# Substitutions in an antibody Fv directed at ribosomal protein bS16

The site on the small ribosomal subunit protein bS16 poses a problem of mixed chemistry. Aromatic and aliphatic side chains lie among acidic and basic ones, across strands, helices and loops, so an antibody must cover nonpolar surface without stranding polar groups. All structures and binding outcomes here come from computation rather than measurement.

Target sequence: MLKIRLARGGAKKRPFYSIVVTDSRNPRDGRFLEKLGTYNPMLARDHADRITLNDERATHWLKFGAQPTDRVARFLADRGLRAPVVHKETPKQSAPKAKAQERAKAAADAA

Starting Fv: VH: EVQLVQSGAEVKKPGASVKVSCKASGFTFSDSDVHWVRQRPGQGLEWIGWIIPSTRYAMFDPKFQGKARITVDASISTAYLELSRLRSDDTAVYYCSRYWLEYWGQGTLVTVSS VL: AVVMTQTPLSLPVTLGQPASISCKSSQSLLNSNGNNNLNWFQQRPGQSPKRLIYLASSRDSGVPDRFSGSGSGTDFTLKISRVEAEDLGVYYCWQILNLRGTFGQGTKLEIK

Co-folded model of the target and the binder:
């Protein structure tokens, strides 16, 4: 199975990650297929180098079935390379609002 | 424009080795995979294997494992297929291909005969 | 190993008529993102192969819209809506599940 994941490096208190494509079916020798970029959590959220990514290569691997881990999926969505998770509306939230509007209208009419 | 230009035809004796080259132009060499495909006379396409140039991660069809070797030289934008212990049934046209077989070289005829 | 089986192996056609080629995979080619990693190639006589279709149904740039791919999982079809003389040659399906590629046997499209 193809994955896009973070591979940890850097110092013990200064983590640094490579964003890599891996195949879980290869011999476990630590190899990865391709390095797509880097993630440096020590940099400020708006820092240009906090996340670097080769967009074309990431898009390629996504098209051919590479499954990103949750953190990588967020990075890809933020760059427009993967759709964000769509939050489902719950019927409970919709139903109470509709009933409240119906009651308010009925109360107004009775007056 | 993306171009893949392969080395010229080869004539070899059984037991010899051959090294076919594939030079890329019109894109950054490390931006894509390299695949090798053969076609024996009158027969279909056979996938040999592939390599990712930047990491040299490679994979082969089992029937070519130990017979085929794929290497790259990024300084001259060239990939190579090396075949060892050639037999007469290795006579074929050998194609290189890139970007998951979107782009193809012109093919290299390797003839193995005594 | 993933086996790719094409039918028919030889397809005689009349110019201007439709043609249809089947490719069956011994394993599903549907990946985790909902794409089918199945590709179609054309090889005209004396030429290198040319990719026509990727991801089962996406046409490559410059491929005429008379070519279409369809199917999912294990069963795939390449269709030519109106065969032209330049379409003659051999057609192959190809997959690379588990990073090891396999071609089908080929289907020769020839004039009746």
């Amino acid at each position: 199975m193809l994955k896009i994941r973070l591979a940890r490096g850097g110092a013990k208190k200064r983590p640094f990650y490579s964003i890599v494509v891996t195949d879980s079916r290869n011999p476990r020798d630590g190899r990865f297929l391709e390095k797509l970029g880097t993630y440096n959590p020590m940099l400020a959220r708006d820092h240009a180098d906090r996340i670097t990514l080769n967009d074309e290569r990431a898009t390629h691997w996504l098209k051919f079935g590479a499954q990103p881990t949750d953190r990588v999926a967020r990075f890809l969505a933020d760059r427009g390379l993967r759709a964000p998770v769509v939050h489902k509306e719950t019927p409970k939230q919709s139903a109470p609002k509709a009933k409240a509007q119906e009651r308010a209208k009925a109360a107004a009419d009775a007056a | 424009e993306v171009q893949l230009v392969q080395s010229g035809a080869e004539v070899k004796k059984p037991g010899a080795s051959v090294k076919v080259s594939c030079k890329a132009s019109g894109f950054t060499f490390s931006d894509s995979d390299v695949h090798w495909v053969r076609q024996r006379p009158g027969q279909g396409l056979e996938w040999i294997g592939w390599i990712i140039p930047s990491t040299r991660y490679a994979m082969f069809d089992p029937k070519f494992q130990g017979k085929a070797r794929i290497t790259v030289d990024a300084s001259i934008s060239t990939a190579y297929l090396e075949l060892s212990r050639l037999r007469s049934d290795d006579t074929a046209v050998y194609y290189c291909s890139r970007y998951w077989l979107e782009y193809w070289g012109q093919g290299t005829l390797v003839t193995v005969s005594s | 190993a993933v086996v790719m089986t094409q039918t028919p192996l030889s397809l005689p056609v009349t110019l201007g008529q439709p043609a249809s080629i089947s490719c069956k995979s011994s394993q599903s080619l549907l990946n985790s993102n909902g794409n089918n990693n199945l590709n179609w190639f054309q090889q005209r006589p004396g030429q290198s192969p040319k990719r026509l279709i990727y991801l089962a149904s996406s046409r490559d740039s410059g491929v005429p819209d008379r070519f279409s791919g369809s199917g999912s999982g294990t069963d795939f079809t390449l269709k030519i809506s109106r065969v032209e003389a330049e379409d003659l040659g051999v057609y192959y399906c190809w997959q690379i599940l588990n990073l090891r590629g396999t071609f089908g046997q080929g289907t020769k499209l020839e004039i009746k």

Numbering is sequential along each chain. Binder residues are marked VH or VL, and unmarked residues belong to the target. Each design is built on and compared with the template, the best design so far.

## The hydrophobic surface and its neighbouring loops

With VH T55I and VL N37L introduced, predicted affinity falls sharply. In the template, VH T55 lies against F32 and L33 and hydrogen-bonds to the L33 backbone, while VL N37 touches F64 and bonds to its backbone. Neither aliphatic replacement can make a side-chain hydrogen bond. That may explain the loss, but the design has no reliable pose and the two effects cannot be separated.

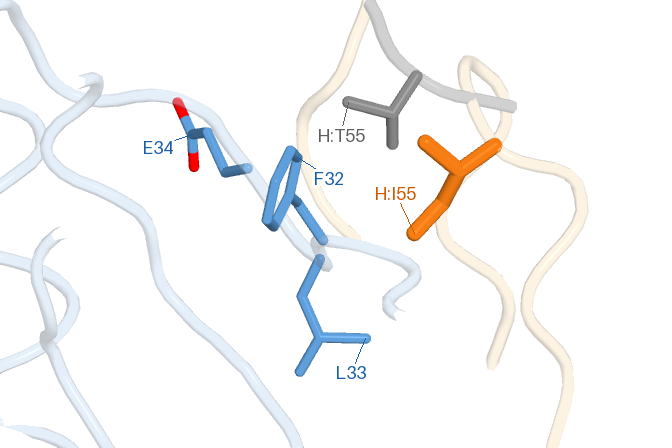
VH T55I beside F32, L33 and E34, with the old side chain gray, the new one orange and target residues blue. Throughout, dashed lines are the polar contacts of just the one model drawn; a bond that most other predictions lack is treated as absent in the text.

The binder is next altered by VH Y57H, and its modelled grip stays about the same. Histidine rests on the strand residue L33 as tyrosine does, suggesting that a smaller ring suffices. The pose shifts: VH D33 gains a hydrogen bond to H60 but approaches the like-charged E34, and VH W100 trades W61 for K63. The template is retained.

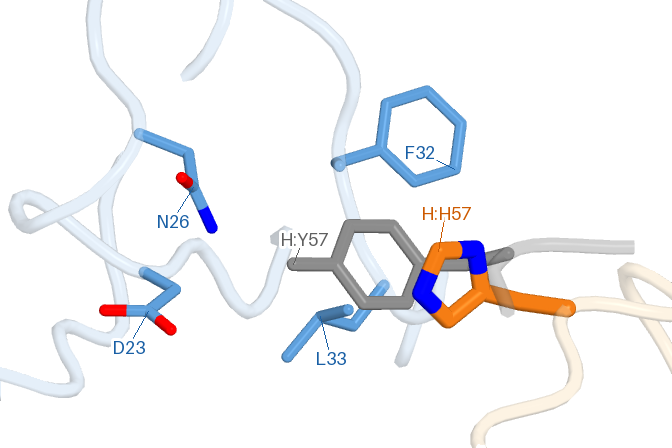
VH Y57H with D23, N26, F32 and L33.

Benchmarked against the template, VH I52W ranks far lower for predicted binding. The isoleucine sits against both L33 and W61, bridging strand and helix. An indole is probably too bulky there, although no dependable pose is available to show it.

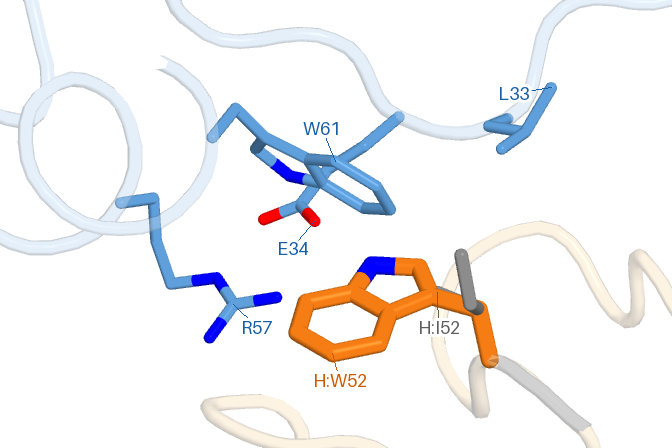
VH I52W, superimposed on the template's pose, with L33, E34, R57 and W61.

In terms of computed binding, VH W100K with VL N31Q is a large step backward. VH W100 in CDR-H3 covers H60, W61 and F64 on the helix, and VL N31 lies against G65. Exchanging a broad ring for a flexible cation plausibly suits this aromatic patch poorly, but the longer glutamine may also contribute. The complex cannot be placed with confidence.

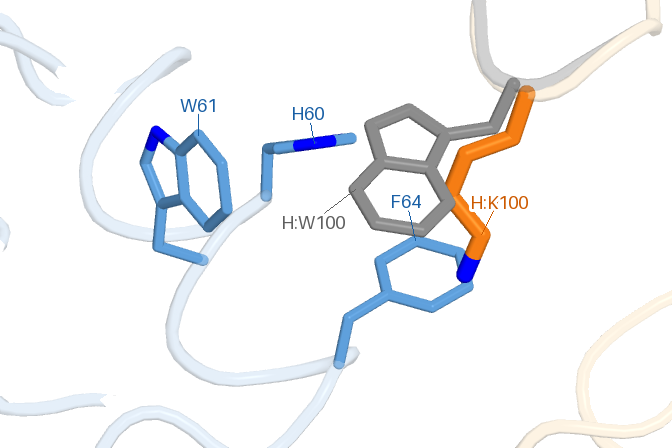
VH W100K, superimposed on the template's pose, with H60, W61 and F64.

For VH I52S, VL S32N and VL N37G together, the prediction is that binding deteriorates severely. The substitutions remove the nonpolar bridge between L33 and W61, replace a serine bonded to Q67 and the G65 backbone, and delete the amide that meets F64. No reliable pose emerges, and no single change can be blamed.

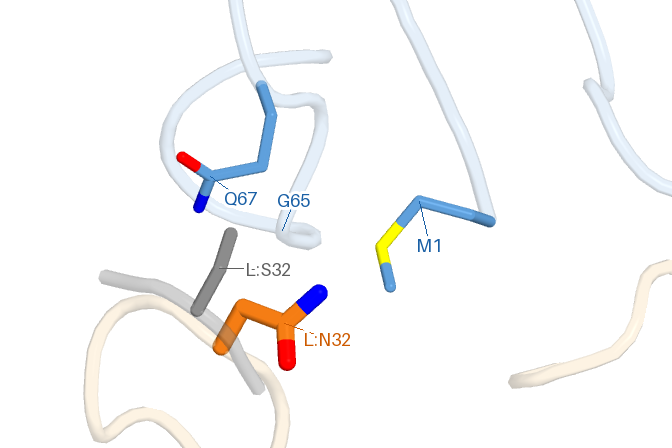
VL S32N with M1, G65 and Q67.

VH W50G seems to diminish modelled affinity. The tryptophan lies against W61, whereas glycine makes no lasting contact, so lost aromatic packing is the likely cause. The hydrogen bond from VL N35 to the K63 backbone also disappears.

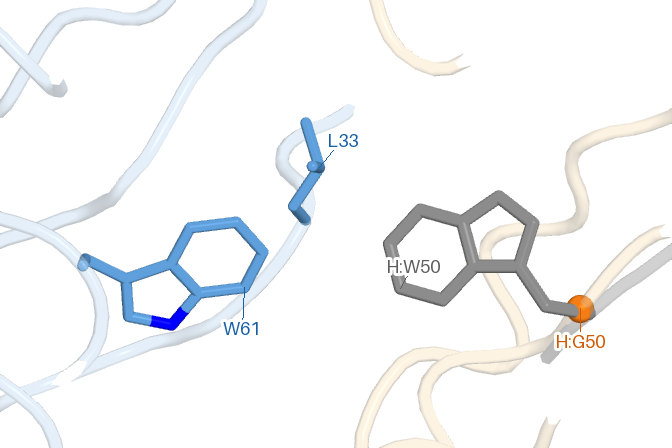
VH W50G with L33 and W61.

## The polar rim and the strand edge

With VH D31N introduced, predicted affinity rises. The CDR-H1 aspartate engages R57 only through its own backbone, whereas asparagine hydrogen-bonds to N54 and E56 and rests against R57. An amide can donate hydrogen bonds and carries no charge, which probably suits the neighbourhood of the acidic E56. This design becomes the template.

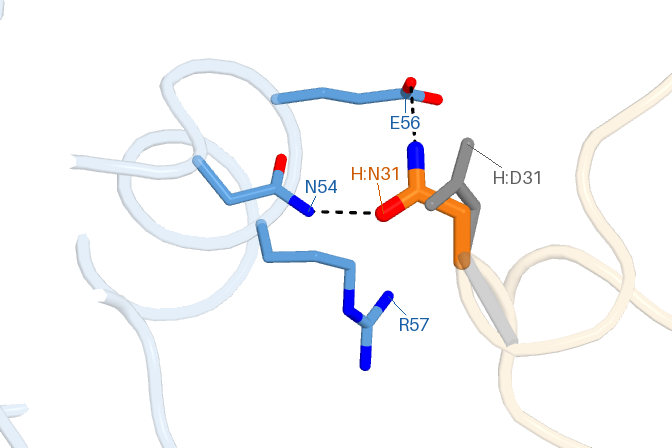
VH D31N with N54, E56 and R57, the two designs superimposed.

The binder is then altered by VH Y57W and VL S28R, leaving its computed grip much as it was. Tryptophan keeps the L33 contact, consistent with tolerance for different rings. Neither serine nor arginine at VL 28 engages the target steadily. Neither substitution is carried forward.

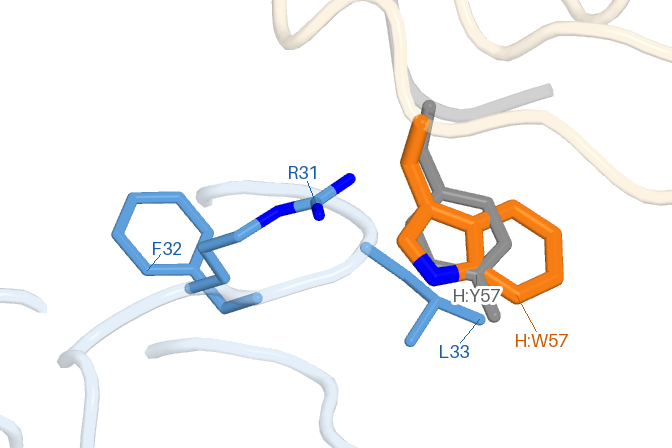
VH Y57W with R31, F32 and L33.

Against the template, VL Y54R ranks far lower for predicted binding. This framework tyrosine only grazes K63, and arginine makes no stable contact. Elsewhere, new hydrogen bonds form to D23, F32 and H60, but VH W50 leaves W61 and VH N31 loses N54. Repulsion from K63 or altered loop support is possible, though the local contacts do not explain so large a loss.

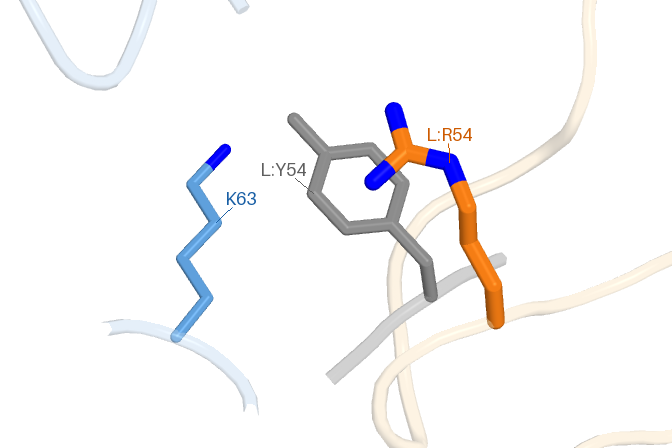
VL Y54R with K63.

For modelled binding, VH Y57E with VH Y99D is a step backward. VH Y99 only brushes E56, and its aspartate replacement forms a salt bridge with R57. However, glutamate at VH 57 abandons L33, and in the shifted pose VH T55 no longer packs against F32 or L33. The new ion pair apparently does not compensate for the lost nonpolar contact.

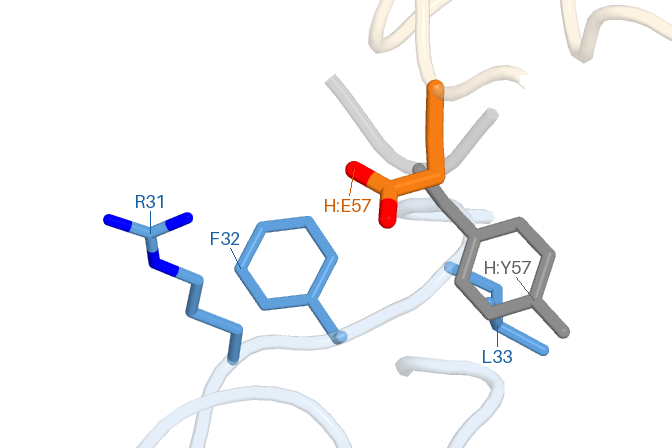
VH Y57E with R31, F32 and L33.

For VH S32G, VH Y57W and VL L99F, the prediction is that binding deteriorates greatly, with no trustworthy pose. In the template, VH S32 skims R57, VH Y57 meets L33, and VL L99 fits against L2 and L33. Since VH Y57W is tolerated in an earlier design, crowding by phenylalanine or added flexibility from glycine seems the likelier cause.

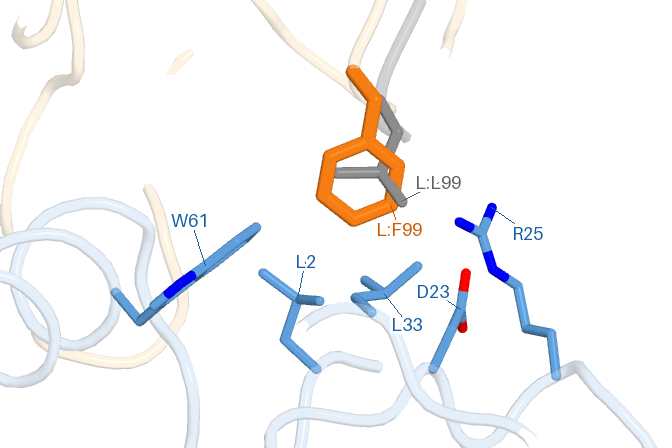
VL L99F with L2, D23, R25, L33 and W61.

## Loop contacts along the strand and helix

VH T55S with VL S32P seems to enhance predicted affinity. Serine at VH 55 gives up packing on F32 and L33 but preserves the hydrogen bond to the L33 backbone, suggesting that the hydroxyl matters more than the methyl. Proline at VL 32 loses a hydrogen bond to Q67 yet stays against it, and may stiffen CDR-L1. Either could supply the gain, and both enter the template.

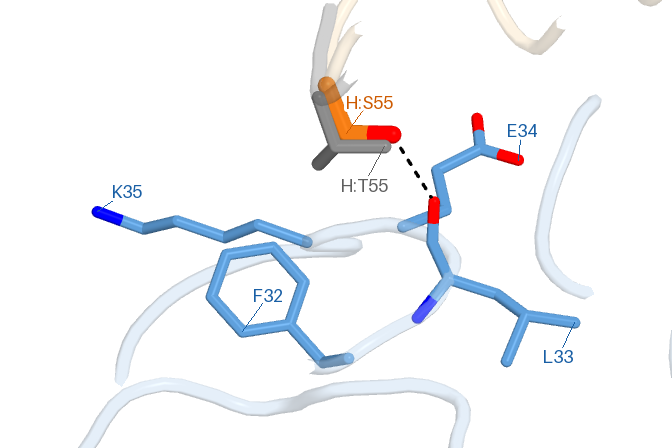
VH T55S with F32, L33, E34 and K35.

With VH N31R and VH Y57I introduced, computed affinity falls and the pose shifts. Arginine at VH 31 keeps contact with R57 and bonds to it through the backbone, but forfeits the hydrogen bonds to N54 and E56 and brings two cations together. Isoleucine at VH 57 retains L33 but loses the tyrosine's contact with R31. Both changes may contribute.

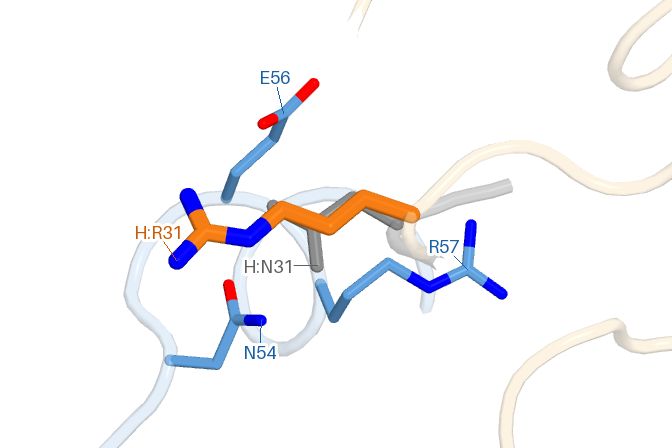
VH N31R with N54, E56 and R57.

The binder is altered by VH S54D, VH S55G and VH Y99H, and its modelled grip loosens. VH 54, previously just touching E34, gains a main-chain hydrogen bond with L33, but glycine at VH 55 loses the serine's bond to that residue. Histidine at VH 99 only skims E56 and R57, where the template's tyrosine bonds to E56. The pose shifts and VH I52 leaves E34 and W61, so the cost is probably distributed.

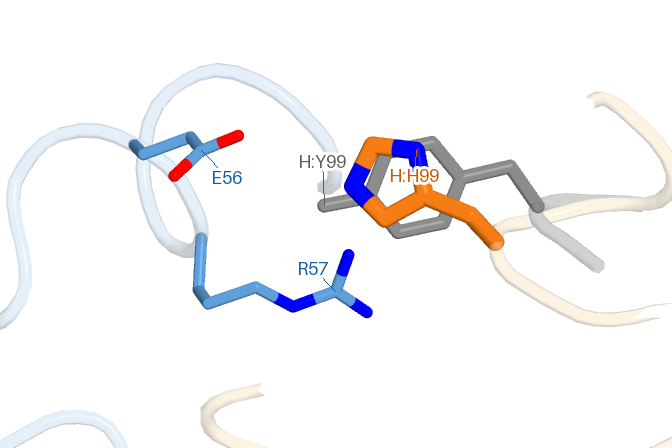
VH Y99H with E56 and R57.

Benchmarked against the template, the design with VH R56G, VH Y99N and VL N35Y ranks higher for predicted binding. Tyrosine at VL 35 exchanges a hydrogen bond to the K63 backbone for packing against L62 and K63. As the pose shifts, VL N31 bonds to that backbone and VH W100 reaches K63. Glycine at VH 56 replaces an unengaged arginine and grazes R31, while asparagine at VH 99 gives up the E56 bond and brushes R57. Broader coverage of the helix end may explain the gain, but no substitution is isolated. All three are kept.

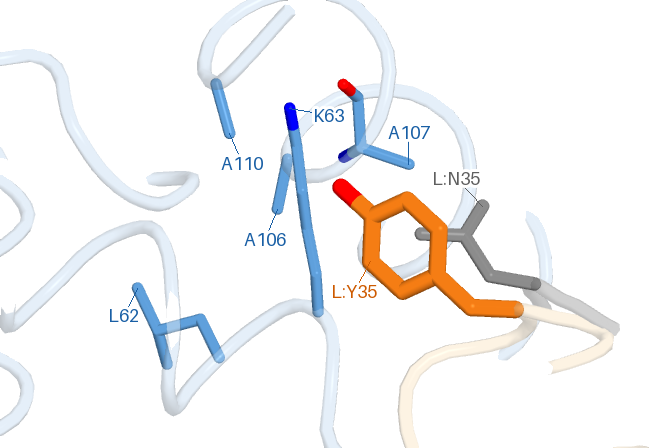
VL N35Y with L62, K63, A106, A107 and A110, the two designs superimposed.

## The assembled interface

This last design is the best overall, with a confidently modelled interface and predicted binding far above that of the starting Fv. It carries VH D31N, VH T55S, VH R56G, VH Y99N, VL S32P and VL N35Y.

Final Fv: VH: EVQLVQSGAEVKKPGASVKVSCKASGFTFSNSDVHWVRQRPGQGLEWIGWIIPSSGYAMFDPKFQGKARITVDASISTAYLELSRLRSDDTAVYYCSRNWLEYWGQGTLVTVSS VL: AVVMTQTPLSLPVTLGQPASISCKSSQSLLNPNGYNNLNWFQQRPGQSPKRLIYLASSRDSGVPDRFSGSGSGTDFTLKISRVEAEDLGVYYCWQILNLRGTFGQGTKLEIK

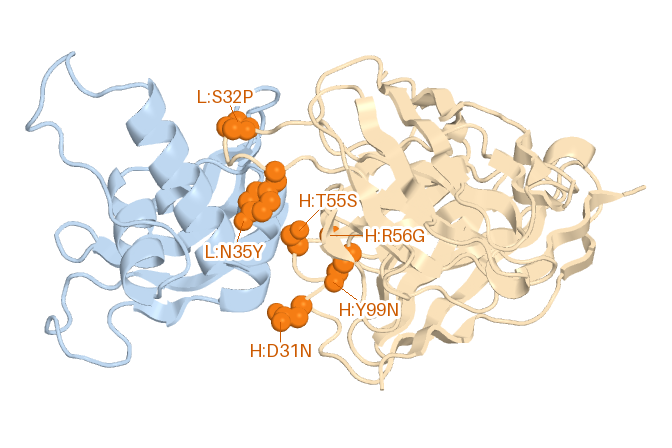
The final complex, with the target pale blue, the binder pale orange and side chains that differ from the start shown as orange spheres.

The predictions favor a close-fitting nonpolar centre over L33, W61 and F64. This means tryptophan at VH 50 against W61, isoleucine at VH 52 between strand and helix, and a ring at VH 57 against L33. Designs that score well also retain VH W100 over H60 and F64, and VL L99 against L2 and L33.

Around that centre, they favor a neutral amide at VH 31 near N54 and E56, and a small hydroxyl at VH 55 for the L33 backbone. In CDR-L1, VL N31 and VL N33 bond to the backbone between L62 and A66. VL P32 and VL Y35 add packing on Q67 and the helix end, although each is supported only in combination.

The clearest changes to avoid are tryptophan at VH 52, glycine at VH 50 and arginine at VL 54, each of which lowers predicted binding by itself. Combined designs also argue, less firmly, against charged side chains on the nonpolar surface and against removing the hydroxyl at VH 55.